Scientist: We have a nanobody against an HTH luxR-type domain-containing protein from Chloroflexota.

The target sequence is: MRKNSLLPNSFSEREQEVFQLLLQGLSNKEIASTLGICQKTVEKHLANIYIKIGASSRAEAIVWYLEKGRDFPT

The starting nanobody is: QVQLVESGGGLVQAGGSLKVSCAASGRTSSIAAFAWFRQAPGKEREFVSGIVRSGDTYYADSVKGRFTISRDNTKNTVSLQMDSLKPEDTAVYYCAAVVPNPRGSSGNLFPFYWGQGTQVTVSS

Structure prediction before any mutation:
């Protein structure tokens, strides 16, 4: 069964937005500016994302998503 | 939306070097990250390296220190410099691009787009 590029169902809508920007390599400050929220709120979303996917850093979270490509057909 | 074409594969002796490249076309301004994957016969496809829009790079443990990913945003090209090649690096190398969908789009929020692959063969 091939997997599409969907995020886990446990991601909230805002977590999906934050993760999309994280994947582009934006800093917390840049994510906050883009979404019109404060950095502390971005940090909270990232912490929740990390718990949900089992990551301990932004680097691990980015690699976690990139590695999902192994499940997609060519 | 996005088309990817790999080039630069070939036959090289163990210990040698080779550079593979991937040219992107189409809606390239939307690409959040490029990645290289490889698949050897009888094995599952595996992640090799990635580079995000900010320029940060990531590597599988098996290639760290030997492979270097780079990107030229003006040419929409990503390259993988492979040094100290080993026979176990023999595989078809695939370029992938990750394109986030706009907010509110159903289905694939972060689809992957793929090239056709380029064969790298490392002889012992």
């Amino acid at each position: 069964m091939r997997k599409n590029s969907l995020l886990p169902n446990s991601f909230s809508e805002r977590e999906q937005e934050v993760f999309q920007l994280l994947l582009q390599g934006l800093s917390n400050k840049e994510i906050a500016s883009t979404l019109g929220i404060c950095q502390k709120t971005v940090e909270k979303h990232l912490a929740n994302i990390y718990i949900k996917i089992g990551a301990s850093s932004r680097a691990e979270a980015i690699v976690w998503y990139l590695e999902k490509g192994r499940d997609f057909p060519t | 939306q996005v088309q990817l074409v790999e080039s630069g594969g070939g036959l090289v002796q163990a210990g040698g070097s080779l550079k593979v490249s991937c040219a992107a076309s189409g809606r390239t301004s939307s690409i959040a990250a490029f990645a290289w994957f490889r698949q050897a016969p009888g094995k599952e496809r595996e992640f090799v390296s990635g580079i995000v829009r900010s320029g940060d790079t990531y590597y599988a443990d098996s290639v760290k220190g030997r492979f270097t990913i780079s990107r030229d945003n003006t040419k929409n090209t990503v390259s993988l410099q492979m040094d100290s090649l080993k026979p176990e690096d023999t595989a078809v190398y695939y370029c992938a691009a990750v394109v986030p969908n706009p907010r509110g789009s159903s289905g694939n929020l972060f689809p992957f787009y793929w090239g056709q692959g380029t064969q790298v063969t490392v002889s012992s």

How does it sit?

Colleague: Every structure and effect here is computed, with nothing measured, and numbering runs sequentially along each chain. The binder's CDR2 meets target Gln24 and Gly25, with its Tyr58 against target Ala59, Ile62 and Val63. In CDR3, Phe110 and Phe112 lie against target Tyr65 and its neighbours, while framework Phe37, Arg45, Phe47 and Trp114 cover the target's tail from Leu66 onward.

Scientist: In which direction do the binder substitutions Tyr58Phe, Gly107Ser and Asn108Asp push binding?

Colleague: Upward, as predicted. Phe58 keeps the contacts with target Ala59, Ile62 and Val63, a nonpolar patch that may suit a ring without a hydroxyl. Ser107 and Asp108 only graze the target's N-terminus, and binder Arg45 gains a hydrogen bond to the backbone of target Gly69. No single substitution can be credited, and all three enter the parent sequence, the best design so far.

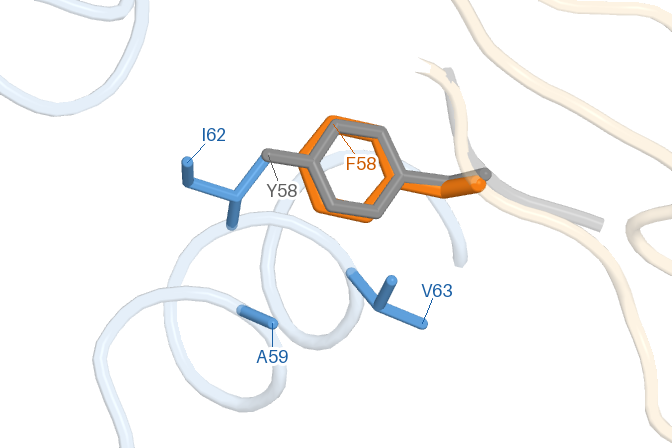
Tyr58Phe beside target Ala59, Ile62 and Val63, with the old side chain gray, the new one orange and target residues blue. Throughout, dashed lines are the polar contacts of just the one model drawn; some don't hold up in repeat predictions, and the text doesn't count them.

Scientist: Classify Ala32Ser with Pro102Ser: is binding increased, decreased or unchanged?

Colleague: Essentially unchanged in the prediction. In CDR1, serine rests on target Gln24 as alanine does, and CDR3 position 102 has no lasting contact either way. Binder Ser54 adds a hydrogen bond to the backbone of target Gly25, without evident benefit. The parent sequence stays.

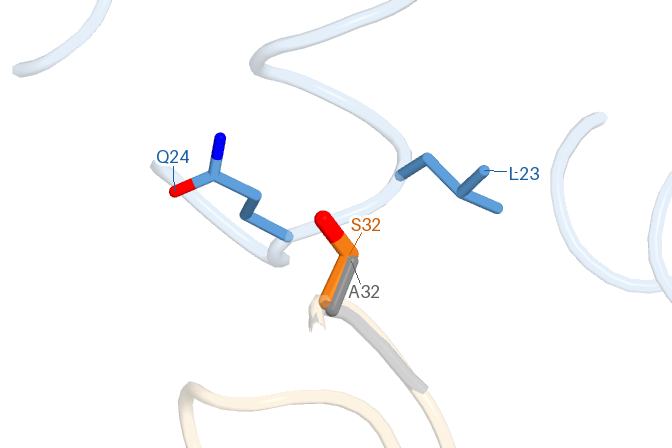
Ala32Ser beside target Leu23 and Gln24.

Scientist: Compare the Gly104His, Phe110Thr variant with the parent sequence: which binds more tightly?

Colleague: The parent sequence, by a wide predicted margin. Its Phe110 sits among target Phe19, Gln20, Leu23 and Tyr65, and its backbone hydrogen-bonds to Tyr65. Thr110 keeps only glancing contacts, His104 merely brushes target Gln16 and Gln20, and the pose shifts. Threonine is probably too small and polar for this site, though the histidine may contribute.

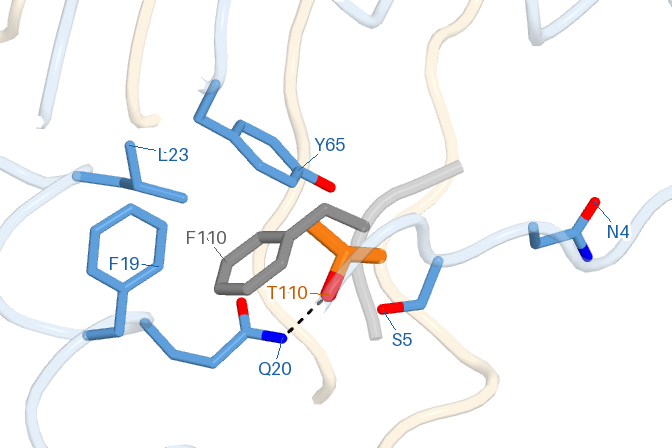
Phe110Thr with target Phe19, Gln20, Leu23 and Tyr65.

Scientist: True or false: Ser54Gly would boost affinity.

Colleague: False; predicted affinity falls sharply. This CDR2 position keeps its backbone hydrogen bond with target Gln24 but stops packing on target Gly25, and binder Val52 loses contact with Gln24. Glycine removes the side chain and adds flexibility, which may loosen the loop.

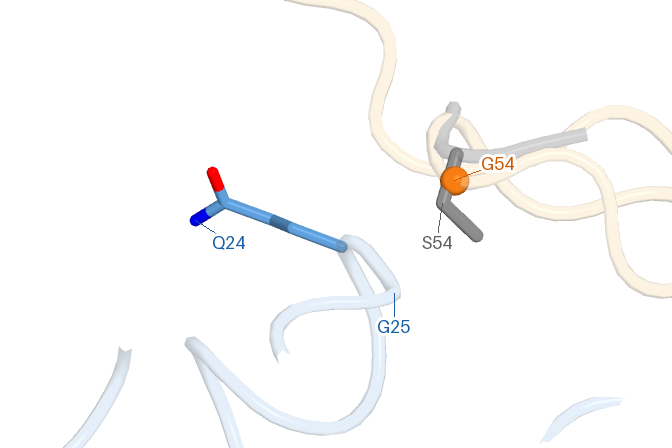
Ser54Gly beside target Gln24 and Gly25.

Scientist: Predict the effect of Ser107Asn with Phe112Leu on complex formation.

Colleague: It is predicted to be strongly disfavoured, with no reliable placement of the binder. Ser107 only skims the target, whereas Phe112 lies on target Tyr65, Leu66, Gly69 and Arg70, with a backbone hydrogen bond to target Asp71. Losing that flat ring is the likelier cause, but the substitutions are not separated.

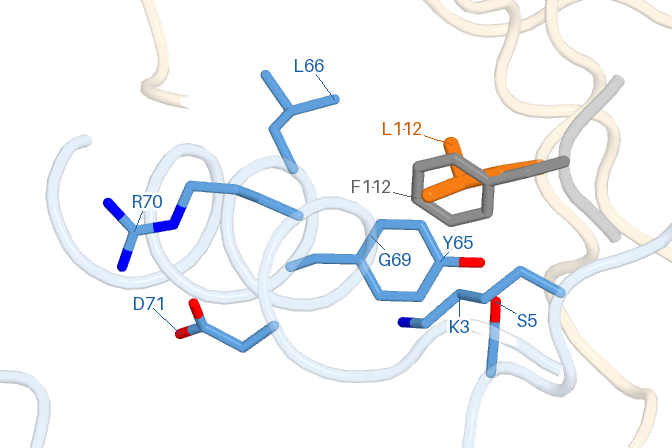
Phe112Leu with target Tyr65, Leu66, Gly69, Arg70 and Asp71.

Scientist: Which way do Ala33Asn, Ser107Gly and Phe110Ile move binding?

Colleague: Steeply downward in the model, which finds no convincing pose. Ala33 and Ser107 have only marginal contacts to lose. Isoleucine keeps position 110 hydrophobic, so greasiness alone may not replace the ring against target Phe19 and Tyr65, although the other substitutions cloud that inference.

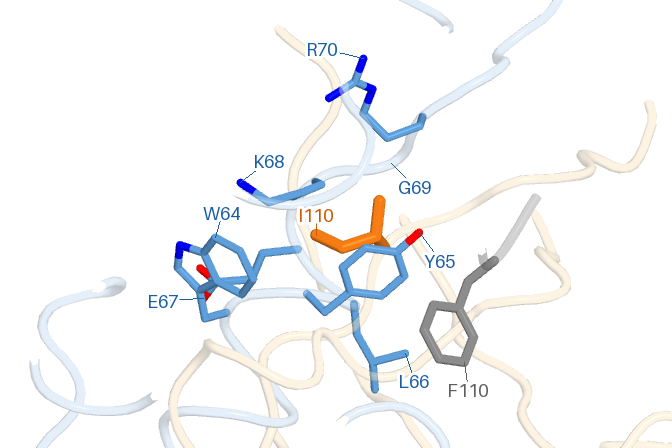
Phe110Ile overlaid on the parent pose, near target Tyr65, Leu66 and Gly69.

Scientist: How would you classify Ala33Gly with Ser107Phe?

Colleague: Predicted binding is greatly decreased. Phe107 gains packing on target Gln16 and Glu17, but Gly33 loses a faint contact with target Leu66. Meanwhile binder Arg53 and Ser54 lose their hydrogen bonds to target Gln24, and Val52 its packing there. A ring on polar residues seems poor compensation for that CDR2 anchor.

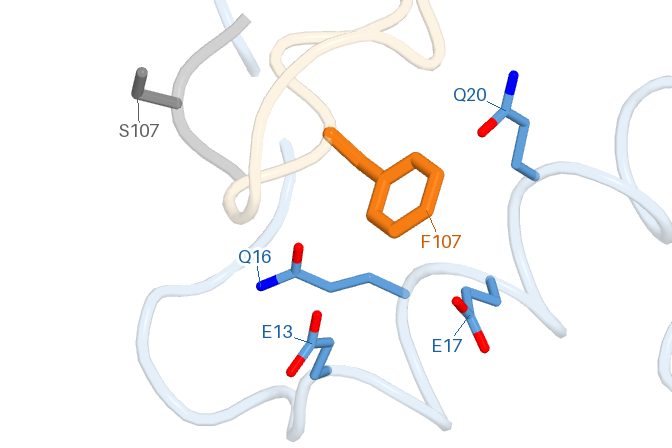
Ser107Phe near target Gln16 and Glu17, with the parent binder overlaid on the variant's pose.

Scientist: Which binds more tightly, the Ser106Asn, Phe110Gln variant or the parent sequence?

Colleague: The parent sequence is expected to, by far; the variant has no dependable pose. Ser106 has no steady contact to give up, so suspicion falls on placing a polar amide against target Phe19, Leu23 and Tyr65. Threonine, isoleucine and glutamine at 110 all accompany large losses, though never alone.

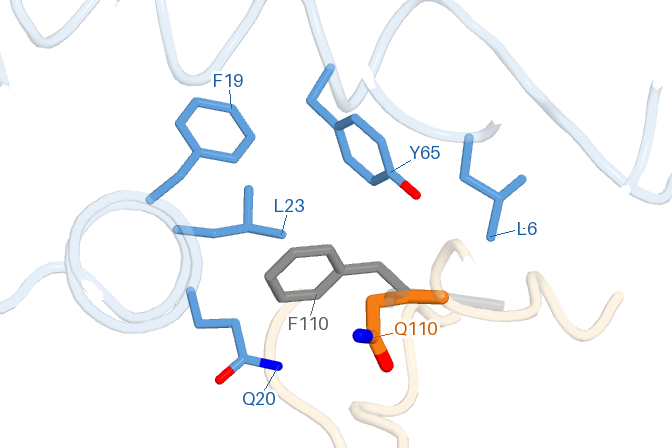
Phe110Gln overlaid on the parent pose, with target Phe19, Gln20, Leu23 and Tyr65.

Scientist: True or false: Gly50Arg with Val52Pro would raise affinity.

Colleague: False; computed affinity drops heavily, and the binder's placement becomes uncertain. In the parent's CDR2, Gly50 just reaches target Leu66 and Val52 rests on target Gln24. Arginine may be too bulky and charged beside that leucine, and proline may distort the strand.

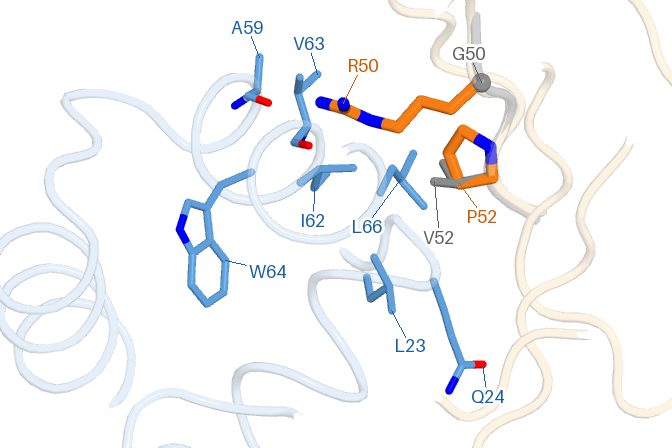
Gly50Arg and Val52Pro overlaid on the parent pose, near target Leu23, Gln24 and Leu66.

Scientist: What happens to complex formation with Ala33Gly, Val98Lys and Ser106Gly?

Colleague: It is predicted to be much less favourable, with no trustworthy pose. Val98, at the base of CDR3, packs on target Tyr65, where lysine would bring a charge into largely nonpolar surroundings. The glycines replace residues with little or no contact, but could loosen their loops.

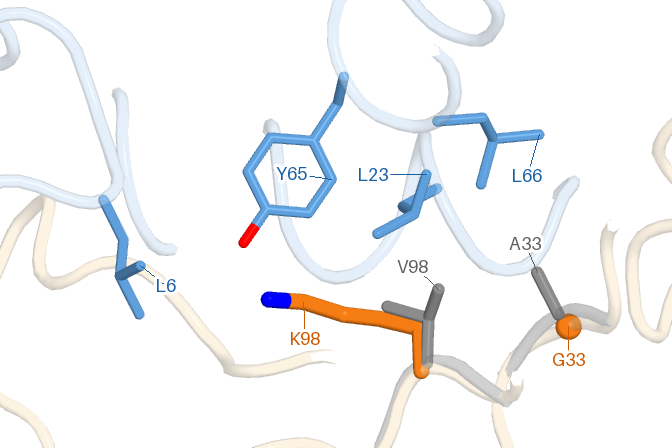
Val98Lys and Ala33Gly overlaid on the parent pose, with target Leu23, Tyr65 and Leu66.

Scientist: In which direction do Ser54Leu and Phe112Ile push binding?

Colleague: Far downward, by prediction, and the pose moves. Leu54 reaches target Gly25 and Leu26 but forfeits the backbone hydrogen bond with target Gln24. Ile112 retains target Tyr65 and Gly69, losing Leu66, Arg70 and the bond to Asp71. Either could be responsible, so neither is carried forward.

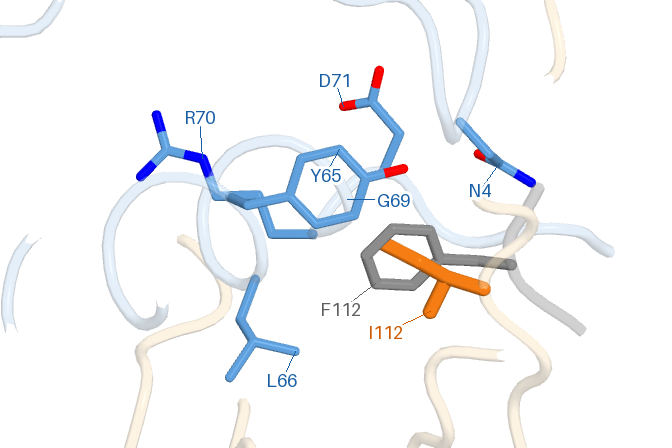
Phe112Ile with target Tyr65, Leu66, Gly69, Arg70 and Asp71.

Scientist: Does Pro111Val leave binding increased, decreased or unchanged?

Colleague: Increased, in the model. Pro111 only grazes target Leu6 and Asp71, and valine has no steady contact at all. However, the pose shifts: binder Leu109 now packs on target Phe11, and binder Arg45 hydrogen-bonds to the backbone of target Phe72. Removing proline's constraint may let CDR3 settle better. Val111 joins the parent sequence.

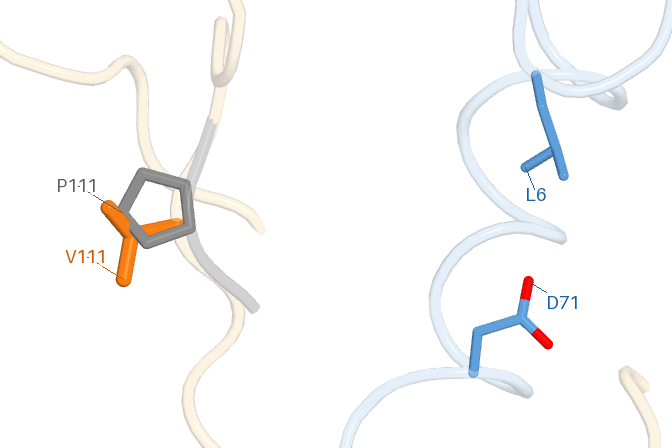
Pro111Val with target Leu6 and Asp71.

Scientist: Compare the Phe34Tyr, Val98Leu variant with the parent sequence: which holds the target more tightly?

Colleague: The variant is predicted to. In the current pose Val98 only just reaches target Leu23 and Leu66, while the longer leucine packs on both and on target Tyr65. Position 34 in CDR1 has no steady contact either way. Better filling of a hydrophobic gap is plausible, and fits the lysine result, but Tyr34 could help indirectly. Both are kept.

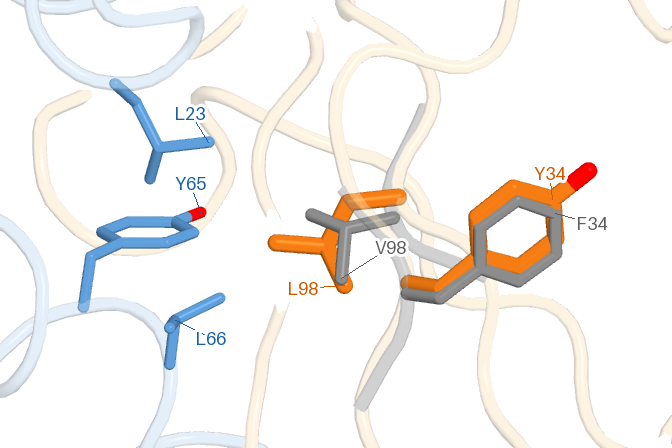
Val98Leu and Phe34Tyr, with target Leu23, Tyr65 and Leu66.

Scientist: True or false: Ser106Arg, Asp108Tyr and Leu109Ile would boost affinity.

Colleague: False; predicted affinity goes down. Ser106 now rests on target Phe11, which arginine trades for the polar Asn9, Ser12 and Gln16. Position 108 remains peripheral. Ile109 keeps leucine's packing on target Phe11, Gln16, Phe19 and Tyr65, and its backbone hydrogen bond to target Gln20, but loses the one to Tyr65. Branching near the backbone may fit less well.

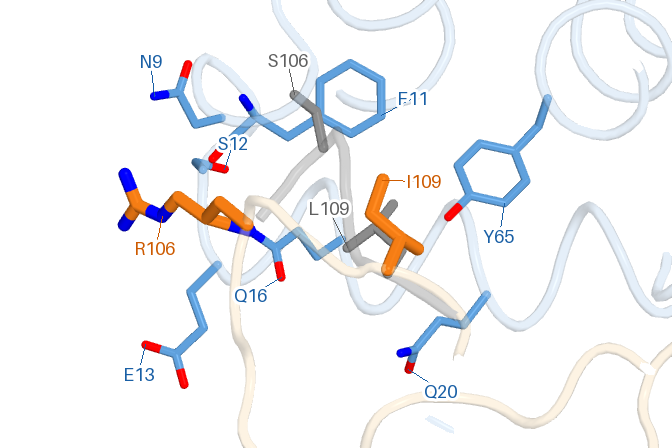
Leu109Ile and Ser106Arg with target Asn9, Phe11, Ser12, Gln16, Gln20 and Tyr65.

Scientist: Predict the effect of Ser106Arg, Leu109Phe and Phe112Ile on complex formation.

Colleague: It is predicted to be heavily disfavoured. Arg106 again leaves target Phe11, and Phe109 keeps its packing but loses the bond to target Tyr65. Ile112 holds only target Phe72, giving up Tyr65 and Gly69, and binder Leu98 loses target Leu66. Blame is shared, though every replacement of Phe112 accompanies a large loss.

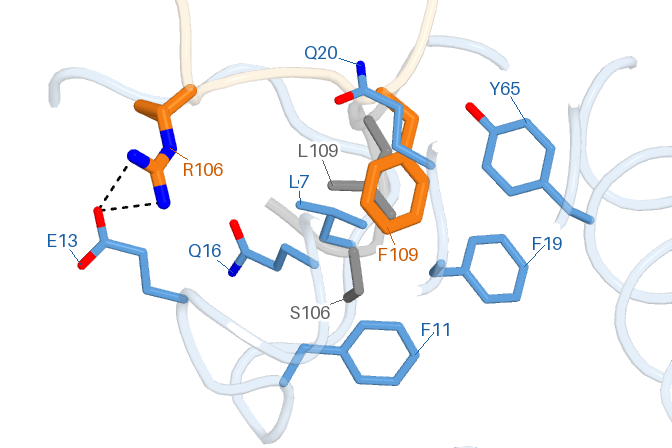
Leu109Phe and Ser106Arg with target Phe11, Gln16, Phe19, Gln20 and Tyr65.

Scientist: Which way do Ser107Gly and Leu109Arg push binding?

Colleague: Sharply downward in the prediction, leaving no credible pose. Ser107 only brushes target Tyr65, while Leu109 nestles among target Phe11, Phe19 and Tyr65. That aromatic cluster probably prefers leucine's shape and tolerates a charge poorly, though the glycine may also matter.

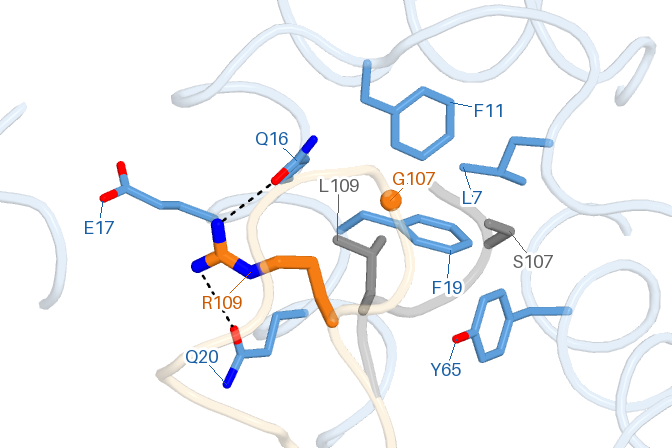
Leu109Arg and Ser107Gly overlaid on the parent pose, with target Phe11, Gln16, Phe19 and Tyr65.

Scientist: Which design comes out best overall?

Colleague: The one carrying Phe34Tyr, Tyr58Phe, Val98Leu, Gly107Ser, Asn108Asp and Pro111Val. It is predicted to bind far better than the start, with a confidently modelled interface.

Its sequence is: QVQLVESGGGLVQAGGSLKVSCAASGRTSSIAAYAWFRQAPGKEREFVSGIVRSGDTFYADSVKGRFTISRDNTKNTVSLQMDSLKPEDTAVYYCAALVPNPRGSSSDLFVFYWGQGTQVTVSS

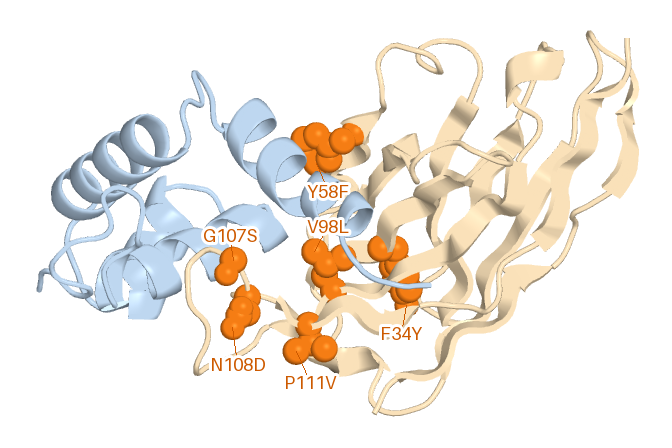
The whole final complex, with the target pale blue, the binder pale orange and side chains differing from the start as orange spheres.

Scientist: So what does this target want from a binder?

Colleague: The predictions favour hydrophobic CDR3 side chains around target Tyr65: leucine at 98 reaching target Leu23 and Leu66, leucine at 109 against target Phe11 and Phe19, and phenylalanines at 110 and 112. Valine at 111 is preferred to proline. In CDR2, they favour Val52, Arg53 and a small Ser54 holding target Gln24, with Phe58 on the nonpolar patch at target Ile62. Framework Phe37, Arg45, Phe47 and Trp114 cover target Leu66 to Phe72.

They argue against glycine at 54 and, less firmly because those substitutions come in combinations, against losing the rings at 110 or 112, placing charges at 98 or 109, adding bulk at 50, 106 or 107, or putting proline at 52.